# Side-chain changes in a minibinder against 6-carboxy-5,6,7,8-tetrahydropterin synthase

A histidine flanked by two glycines marks this site on 6-carboxy-5,6,7,8-tetrahydropterin synthase, the target of a 75-residue minibinder. Every structure and every shift in binding described here is computed, not measured.

Target sequence: MAKAHLHRRYRFSASHRLHSEQMSPAENQSTYGKCNNPHGHGHNYVLEVTVSGQVDENGIVCNLVDLDECVQREIVTRFDLENLNMRPEFADSVPTTENLCTVVYDILKRGFGQAHLERVRLEETMMNAFEYDGS

Starting binder: NHNGRKKELEVIIYKDDKGQKILQISDEDDNPVLVIPVSEIKSAESVVAEIDLDKYDVTKEELLAEIRRILAFFN

A model of the two together, with the target as the first chain:
């Protein structure tokens, strides 16, 4: 049988400041805009996780309860209601949505083995989303 | 803004850089409309009273419901 894809969506809220000590104040403002706010800026993120596998004899790609528990434990609990700049995952990087997307992918790749992790997509605003597939 | 239609609002809750819980209301272009510490919120009604709802594509009832839902989640 052909492989099937499963998409699951999750929400969490976090704040960040996008700022680099390697740039002048003017360069930071022109690069990061509104996200350079010194006190941080909040977003409601929509996380879409896409996994794949063969549909088994029970009609499923993977156990949805197990997937949801993994994402809740490893991603939502970790980042929800947090200032991303204070998280150890961003000690050496700017917490852009691109970088958060890769961090989320890497955590889930290690943490969920029942199906192939195809990609992670993070929506930061209604107009802005990023996607990472591990490559 | 208003390129022929009213913008939507989004309610966001998060910790600031000092660990304080903040309620932020932003328009769909990510412009803050209201930012207030959760500890200073007396009621959902008091928050909505600070917003000129005529500028936005939201009813009073919709916004109150969203704020109440978010505040109840954290209490």
């Amino acid at each position: 049988m052909a492989k099937a894809h499963l998409h699951r969506r999750y929400r969490f809220s976090a704040s960040h400041r996008l700022h680099s000590e390697q740039m002048s104040p003017a360069e930071n403002q022109s690069t990061y805009g509104k996200c350079n706010n010194p006190h941080g800026h909040g977003h409601n993120y929509v996380l879409e996780v896409t996994v794949s596998g063969q549909v088994d004899e029970n009609g499923i790609v993977c156990n949805l309860v197990d997937l949801d528990e993994c994402v809740q434990r490893e991603i939502v609990t970790r980042f929800d209601l947090e200032n991303l700049n204070m998280r150890p995952e961003f000690a050496d990087s700017v917490p852009t949505t691109e970088n958060l997307c890769t961090v989320v992918y890497d955590i889930l790749k290690r943490g969920f083995g029942q199906a192939h992790l195809e990609r992670v997509r993070l929506e930061e605003t209604m107009m802005n989303a990023f996607e990472y597939d591990g490559s | 803004n208003h390129n022929g239609r009213k913008k939507e609002l989004e309610v966001i809750i998060y910790k600031d850089d000092k660990g304080q819980k903040i309620l932020q209301i932003s328009d769909e272009d990510d412009n803050p409309v209201l930012v207030i510490p959760v500890s200073e919120i007396k009621s959902a009604e008091s928050v909505v009273a600070e917003i000129d709802l005529d500028k936005y594509d939201v009813t009073k009832e919709e916004l109150l419901a969203e704020i109440r839902r978010i505040l109840a989640f954290f209490n």

That histidine, the target's H41, meets the binder's D30 and P32. The binder's first strand runs past the target's G42, H43 and N44 toward S15, L81 and E82. Each design below modifies the current lead, which is initially the starting binder.

1. How does affinity respond to Y14K and Q24M? Prediction: It falls. In the lead, Y14 on the first strand rests against the target's A14, S15 and G42, while Q24 on the second hydrogen-bonds to G42's backbone. Lysine lacks the ring and methionine the amide, which may explain why the variant has no reliable pose.

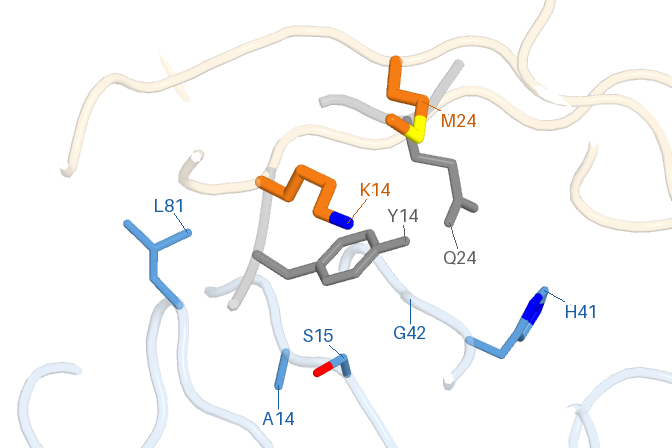
Y14K and Q24M, with old side chains in gray, new ones in orange and target residues, including A14, S15 and G42, in blue. Here and below, any dashes link polar atoms that lie close in one sampled model; only those that persist from model to model count as bonds in the text.

2. Which way does affinity move with Y14Q and D16H? Prediction: Downward. D16, on the first strand, only grazes the target's S15, H39 and N83, so losing the tyrosine ring seems the likelier cause. The new contacts are too uncertain to confirm it.

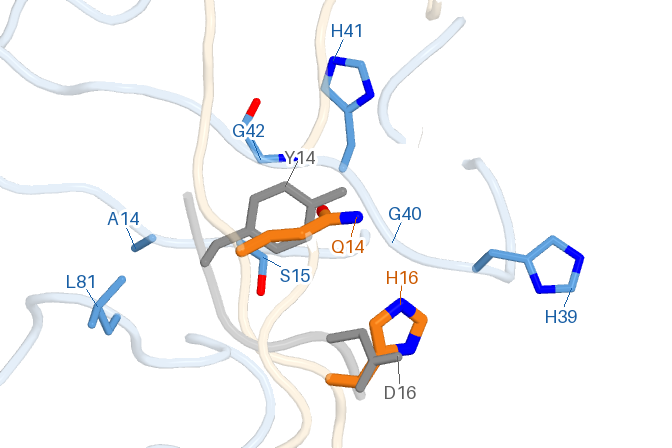
Y14Q and D16H beside the target's A14, S15, H39 and G42.

3. Does the design with E8R and A44V gain or lose affinity? Prediction: It loses affinity. The binder's E8, in a loop, brushes the target's M126, and A44, in its first helix, makes no lasting target contact. The contacts do not explain this loss.

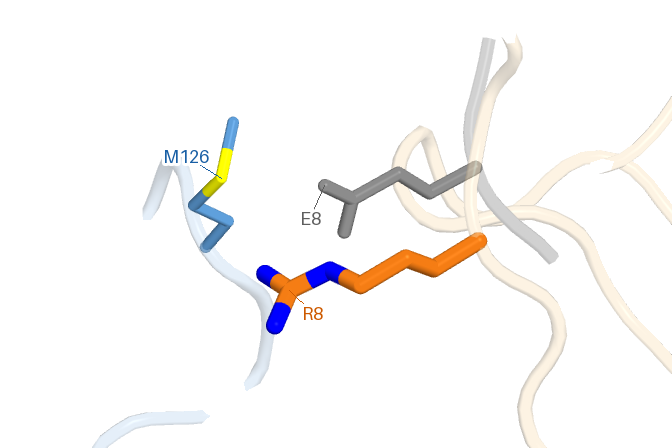
E8R beside the target's M126.

4. Do E10N and D16T tighten or loosen binding? Prediction: Loosen, by the look of it. The binder's E10, on the first strand, lies against the target's N44 and hydrogen-bonds to it. Asparagine may be too short to do the same, though the threonine could also contribute.

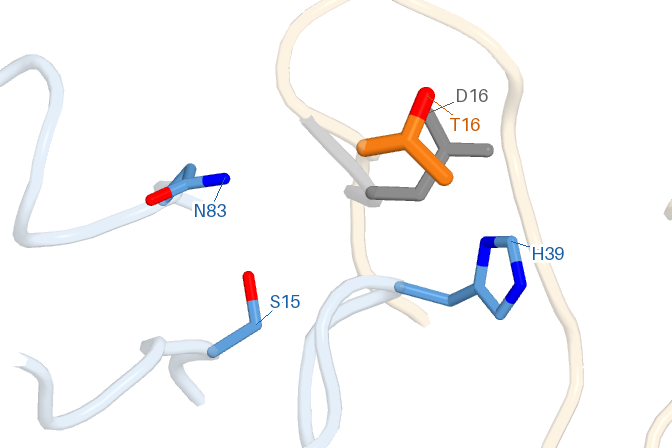
D16T near the target's S15, H39 and N83.

5. What is the verdict on I12M and Q24H: tighter, looser or the same? Prediction: Looser. The binder's I12 sits over the target's G42, H43 and N44. Methionine gives up the branched shape that suits a strand, and histidine may miss Q24's hydrogen bond. Either could be responsible.

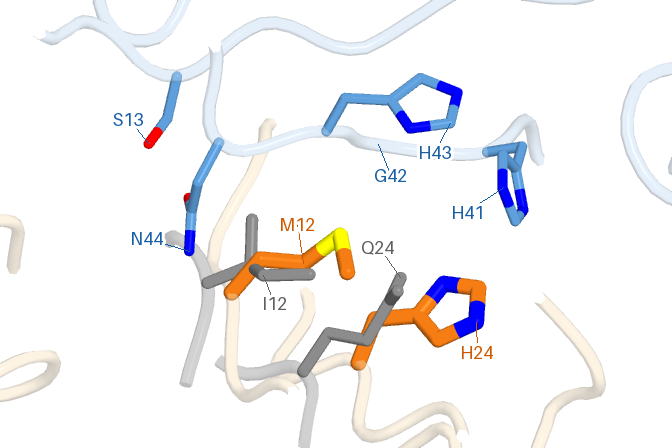
I12M and Q24H with the target's G42, H43 and N44.

6. What happens to affinity with D17L and Q24R? Prediction: It drops. The binder's loop residue D17 only skims the target's P38, H39 and N83. Q24 has a more definite job at the target's G42 backbone, where a long, charged arginine may fit poorly.

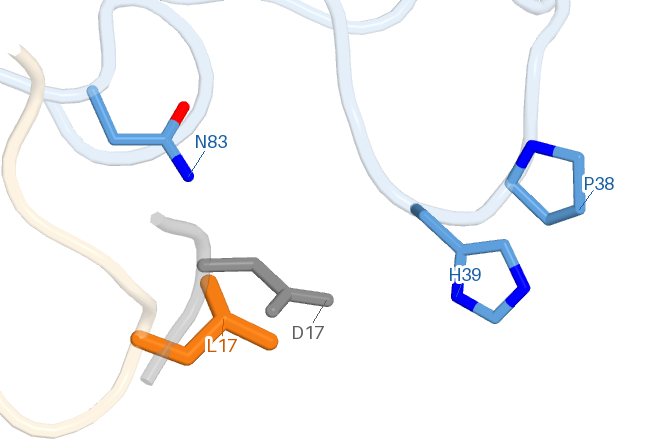
D17L near the target's P38, H39 and N83.

7. In which direction do E10M and Q24F take affinity? Prediction: Downward. Both changes replace polar side chains with greasy ones, presumably sacrificing the hydrogen bonds to the target's N44 and G42. The variant cannot be placed on the target with confidence.

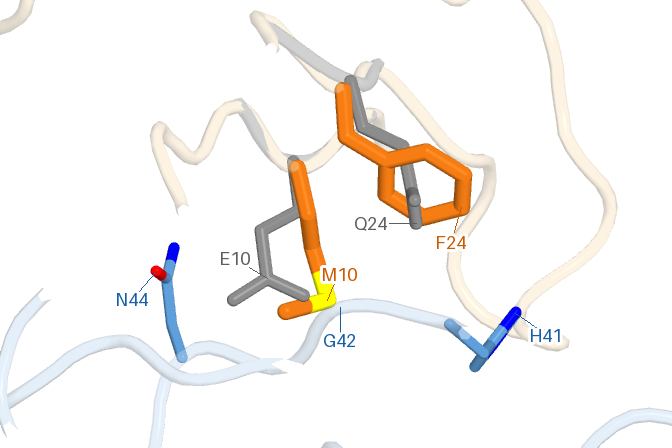
E10M and Q24F, laid onto the earlier design's pose, with the target's H41, G42 and N44.

8. Is affinity gained or lost with K7L and Y14F? Prediction: Neither. Binder loop position 7 makes no steady target contact before or after. F14 still touches the target's S15 and G42, though it eases off A14, and the binder's D17 now reaches the target's M86. The tyrosine hydroxyl looks dispensable. The starting binder remains the current lead.

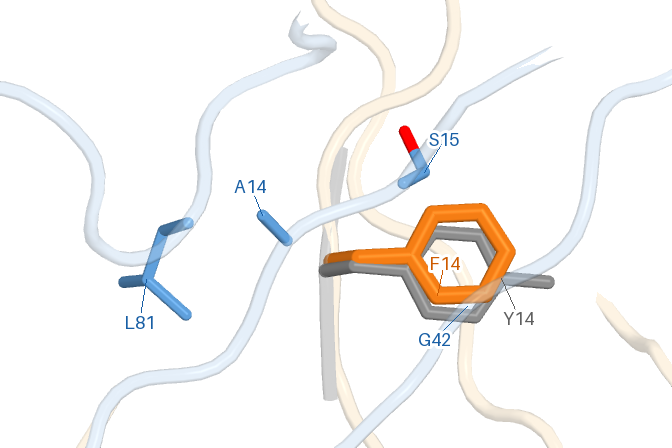
Y14F beside the target's A14, S15 and G42.

9. With I12T and D16Y, is binding tightened or loosened? Prediction: Loosened, it appears. Threonine keeps isoleucine's branching but is more polar, which may suit the target's G42 to N44 stretch less well. The bulky new tyrosine could share the blame.

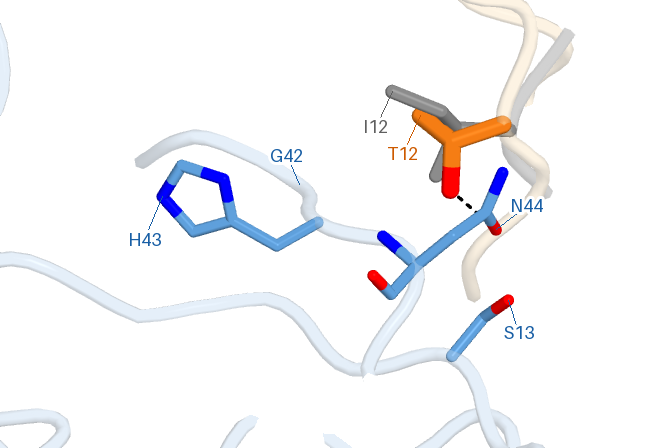
I12T with the target's G42, H43 and N44.

10. Tighter, looser or the same with I12Y and K15Y? Prediction: Looser. The binder's K15 makes backbone hydrogen bonds to the target's S15 and L81, leans on L81 and forms a salt bridge with E82. Tyrosine cannot supply that charge, and at position 12 it may be too large.

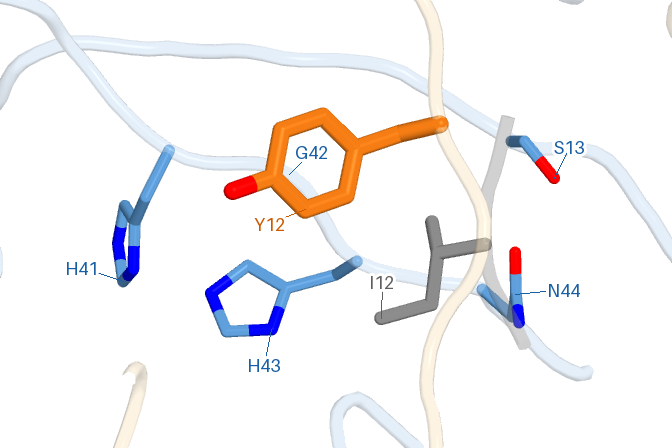
I12Y among the target's S13, G42, H43 and N44.

11. How does affinity change with I13P and D17E? Prediction: It rises sharply. On the binder's first strand, I13 only brushes the target's S13, N44 and L81, whereas P13 nestles against S13 and L81. E17 lightly touches the target's N83 and M86. The binder's D30 gains a backbone hydrogen bond to the target's K34, while E10 and K15 lose their packing against the target's N44 and L81. Proline may hold the strand in a helpful shape, but its effect is not isolated. Both changes pass into the new lead.

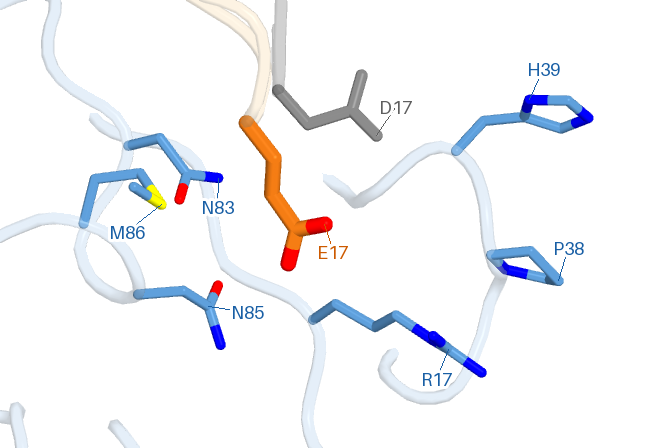
D17E near the target's P38, H39, N83 and M86.

12. Where does affinity go with I12V and K15R? Prediction: It stays about where it is. V12 covers the same target residues as I12, and R15 keeps the backbone bonds and the salt bridge to the target's E82. Similar chemistry seems to do similar work, and the current lead stands.

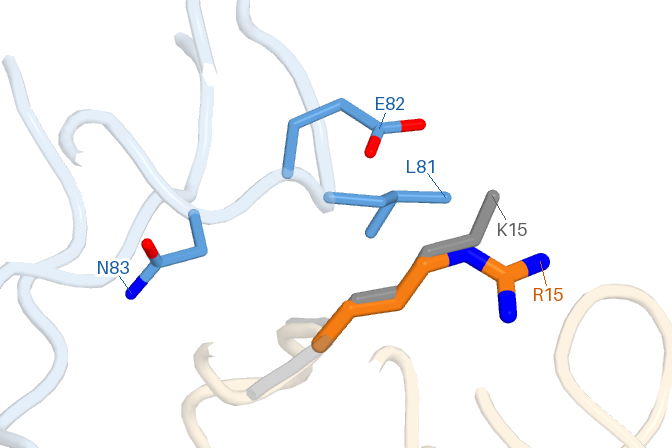
K15R beside the target's L81, E82 and N83.

13. Does the I12Q and E17T design gain or lose affinity against the current lead? Prediction: It loses a great deal. Glutamine replaces a compact hydrophobic contact on the target's G42 to N44 stretch with a flexible polar one. That probably matters more than E17's light touch, but there is no dependable pose to check.

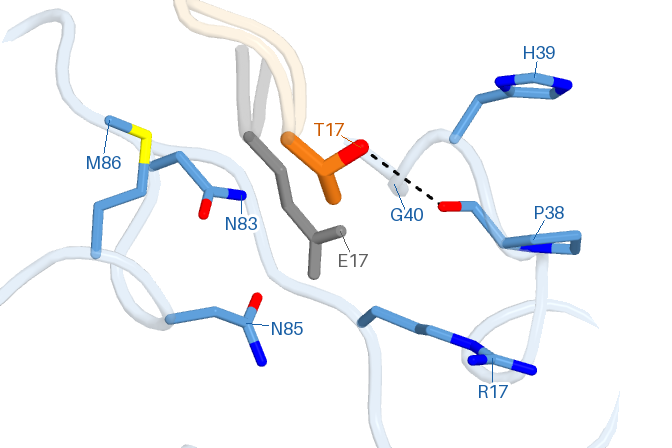
E17T near the target's N83, N85 and M86.

14. Do Y14R and E17A tighten or loosen the grip? Prediction: They appear to loosen it greatly. Arginine may be a poor substitute for the ring lying on the target's A14, S15 and G42. Alanine also trims a loop side chain that reaches toward the target's M86.

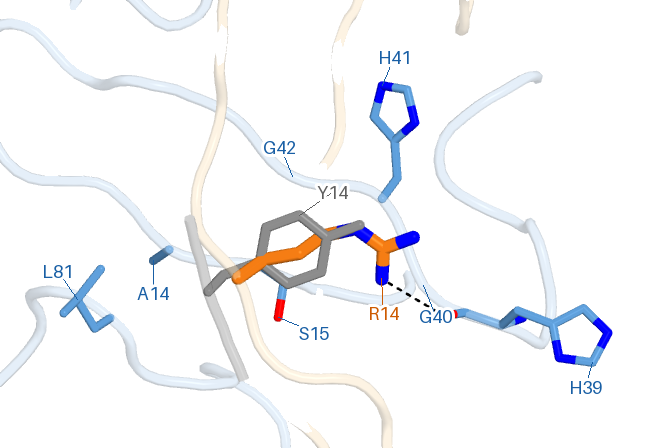
Y14R with the target's A14, S15 and G42.

15. What is the verdict on Y14W and Q24N? Prediction: Much looser. Both changes keep the general chemistry but alter the size. Tryptophan may be too broad for the tyrosine's place, and asparagine too short to reach the target's G42 backbone. Neither is carried forward.

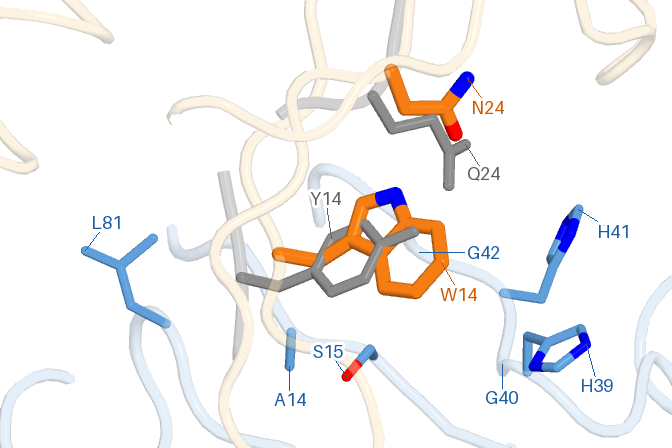
Y14W and Q24N beside the target's A14, S15, H41 and G42.

16. What do P32H and F73R do to affinity? Prediction: It rises. In the binder's loop, H32 keeps proline's contact with the target's H41 and adds a hydrogen bond to it. On the second helix, R73 rests on the target's L81 as F73 does, and adds a hydrogen bond to S13 and a salt bridge with D80. The binder's E10 regains its packing on the target's N44, while D30 loses its bond to the target's K34. Adding polar bonds without giving up packing plausibly explains the gain, and both changes join the current lead.

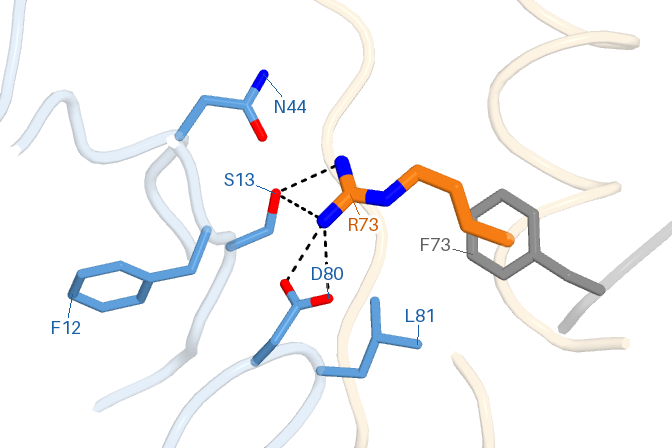
F73R with the target's S13, D80 and L81.

17. Which way does affinity move with E8R and E17I? Prediction: Hardly at all. R8 gives up a faint contact with the target's M126. E17 lies against the target's M86 in the current lead, and I17 touches N83 as well, with no evident net benefit. Neither change is kept.

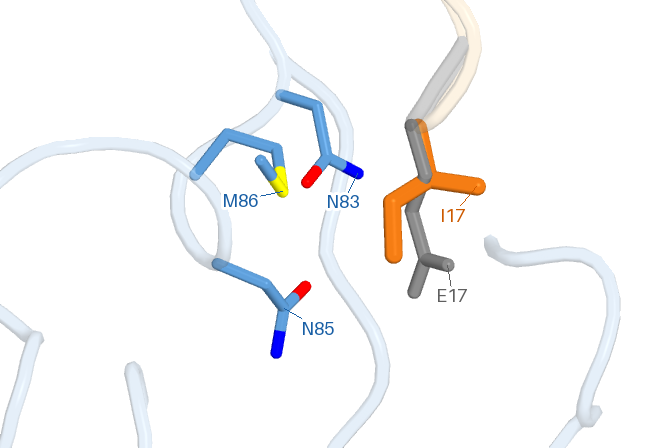
E17I beside the target's N83, N85 and M86.

The best overall is design 16, which carries I13P, D17E, P32H and F73R. It has a confidently modelled interface and is predicted to bind far better than the starting binder.

Final sequence: NHNGRKKELEVIPYKDEKGQKILQISDEDDNHVLVIPVSEIKSAESVVAEIDLDKYDVTKEELLAEIRRILARFN

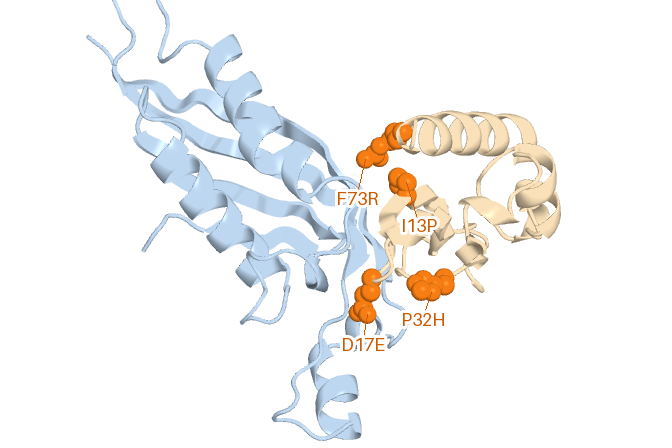
The final complex, with the target in pale blue, the binder in pale orange and side chains that differ from the start as orange spheres.

What does this target want? The predictions favor a binder whose first strand carries much of the interface. That means glutamate at 10 for the target's N44, isoleucine or valine at 12 over G42 to N44, tyrosine or phenylalanine at 14 against S15 and G42, and lysine or arginine at 15 for E82. Proline at 13, together with glutamate at 17, gives the largest predicted gain.

Around that strand, the predictions favor side chains that both pack and hydrogen-bond: the binder's Q24 at the target's G42, D30 and H32 at its H41, and R73 among its S13, D80 and L81. The binder's F74 adds hydrophobic contact with the target's L81.

They disfavor polar, unbranched or bulky replacements at binder position 12, a missing or oversized ring at 14, loss of the charge at 15, and every replacement tried for E10 or Q24. Because the changes all come in pairs, these preferences are inferences rather than isolated effects.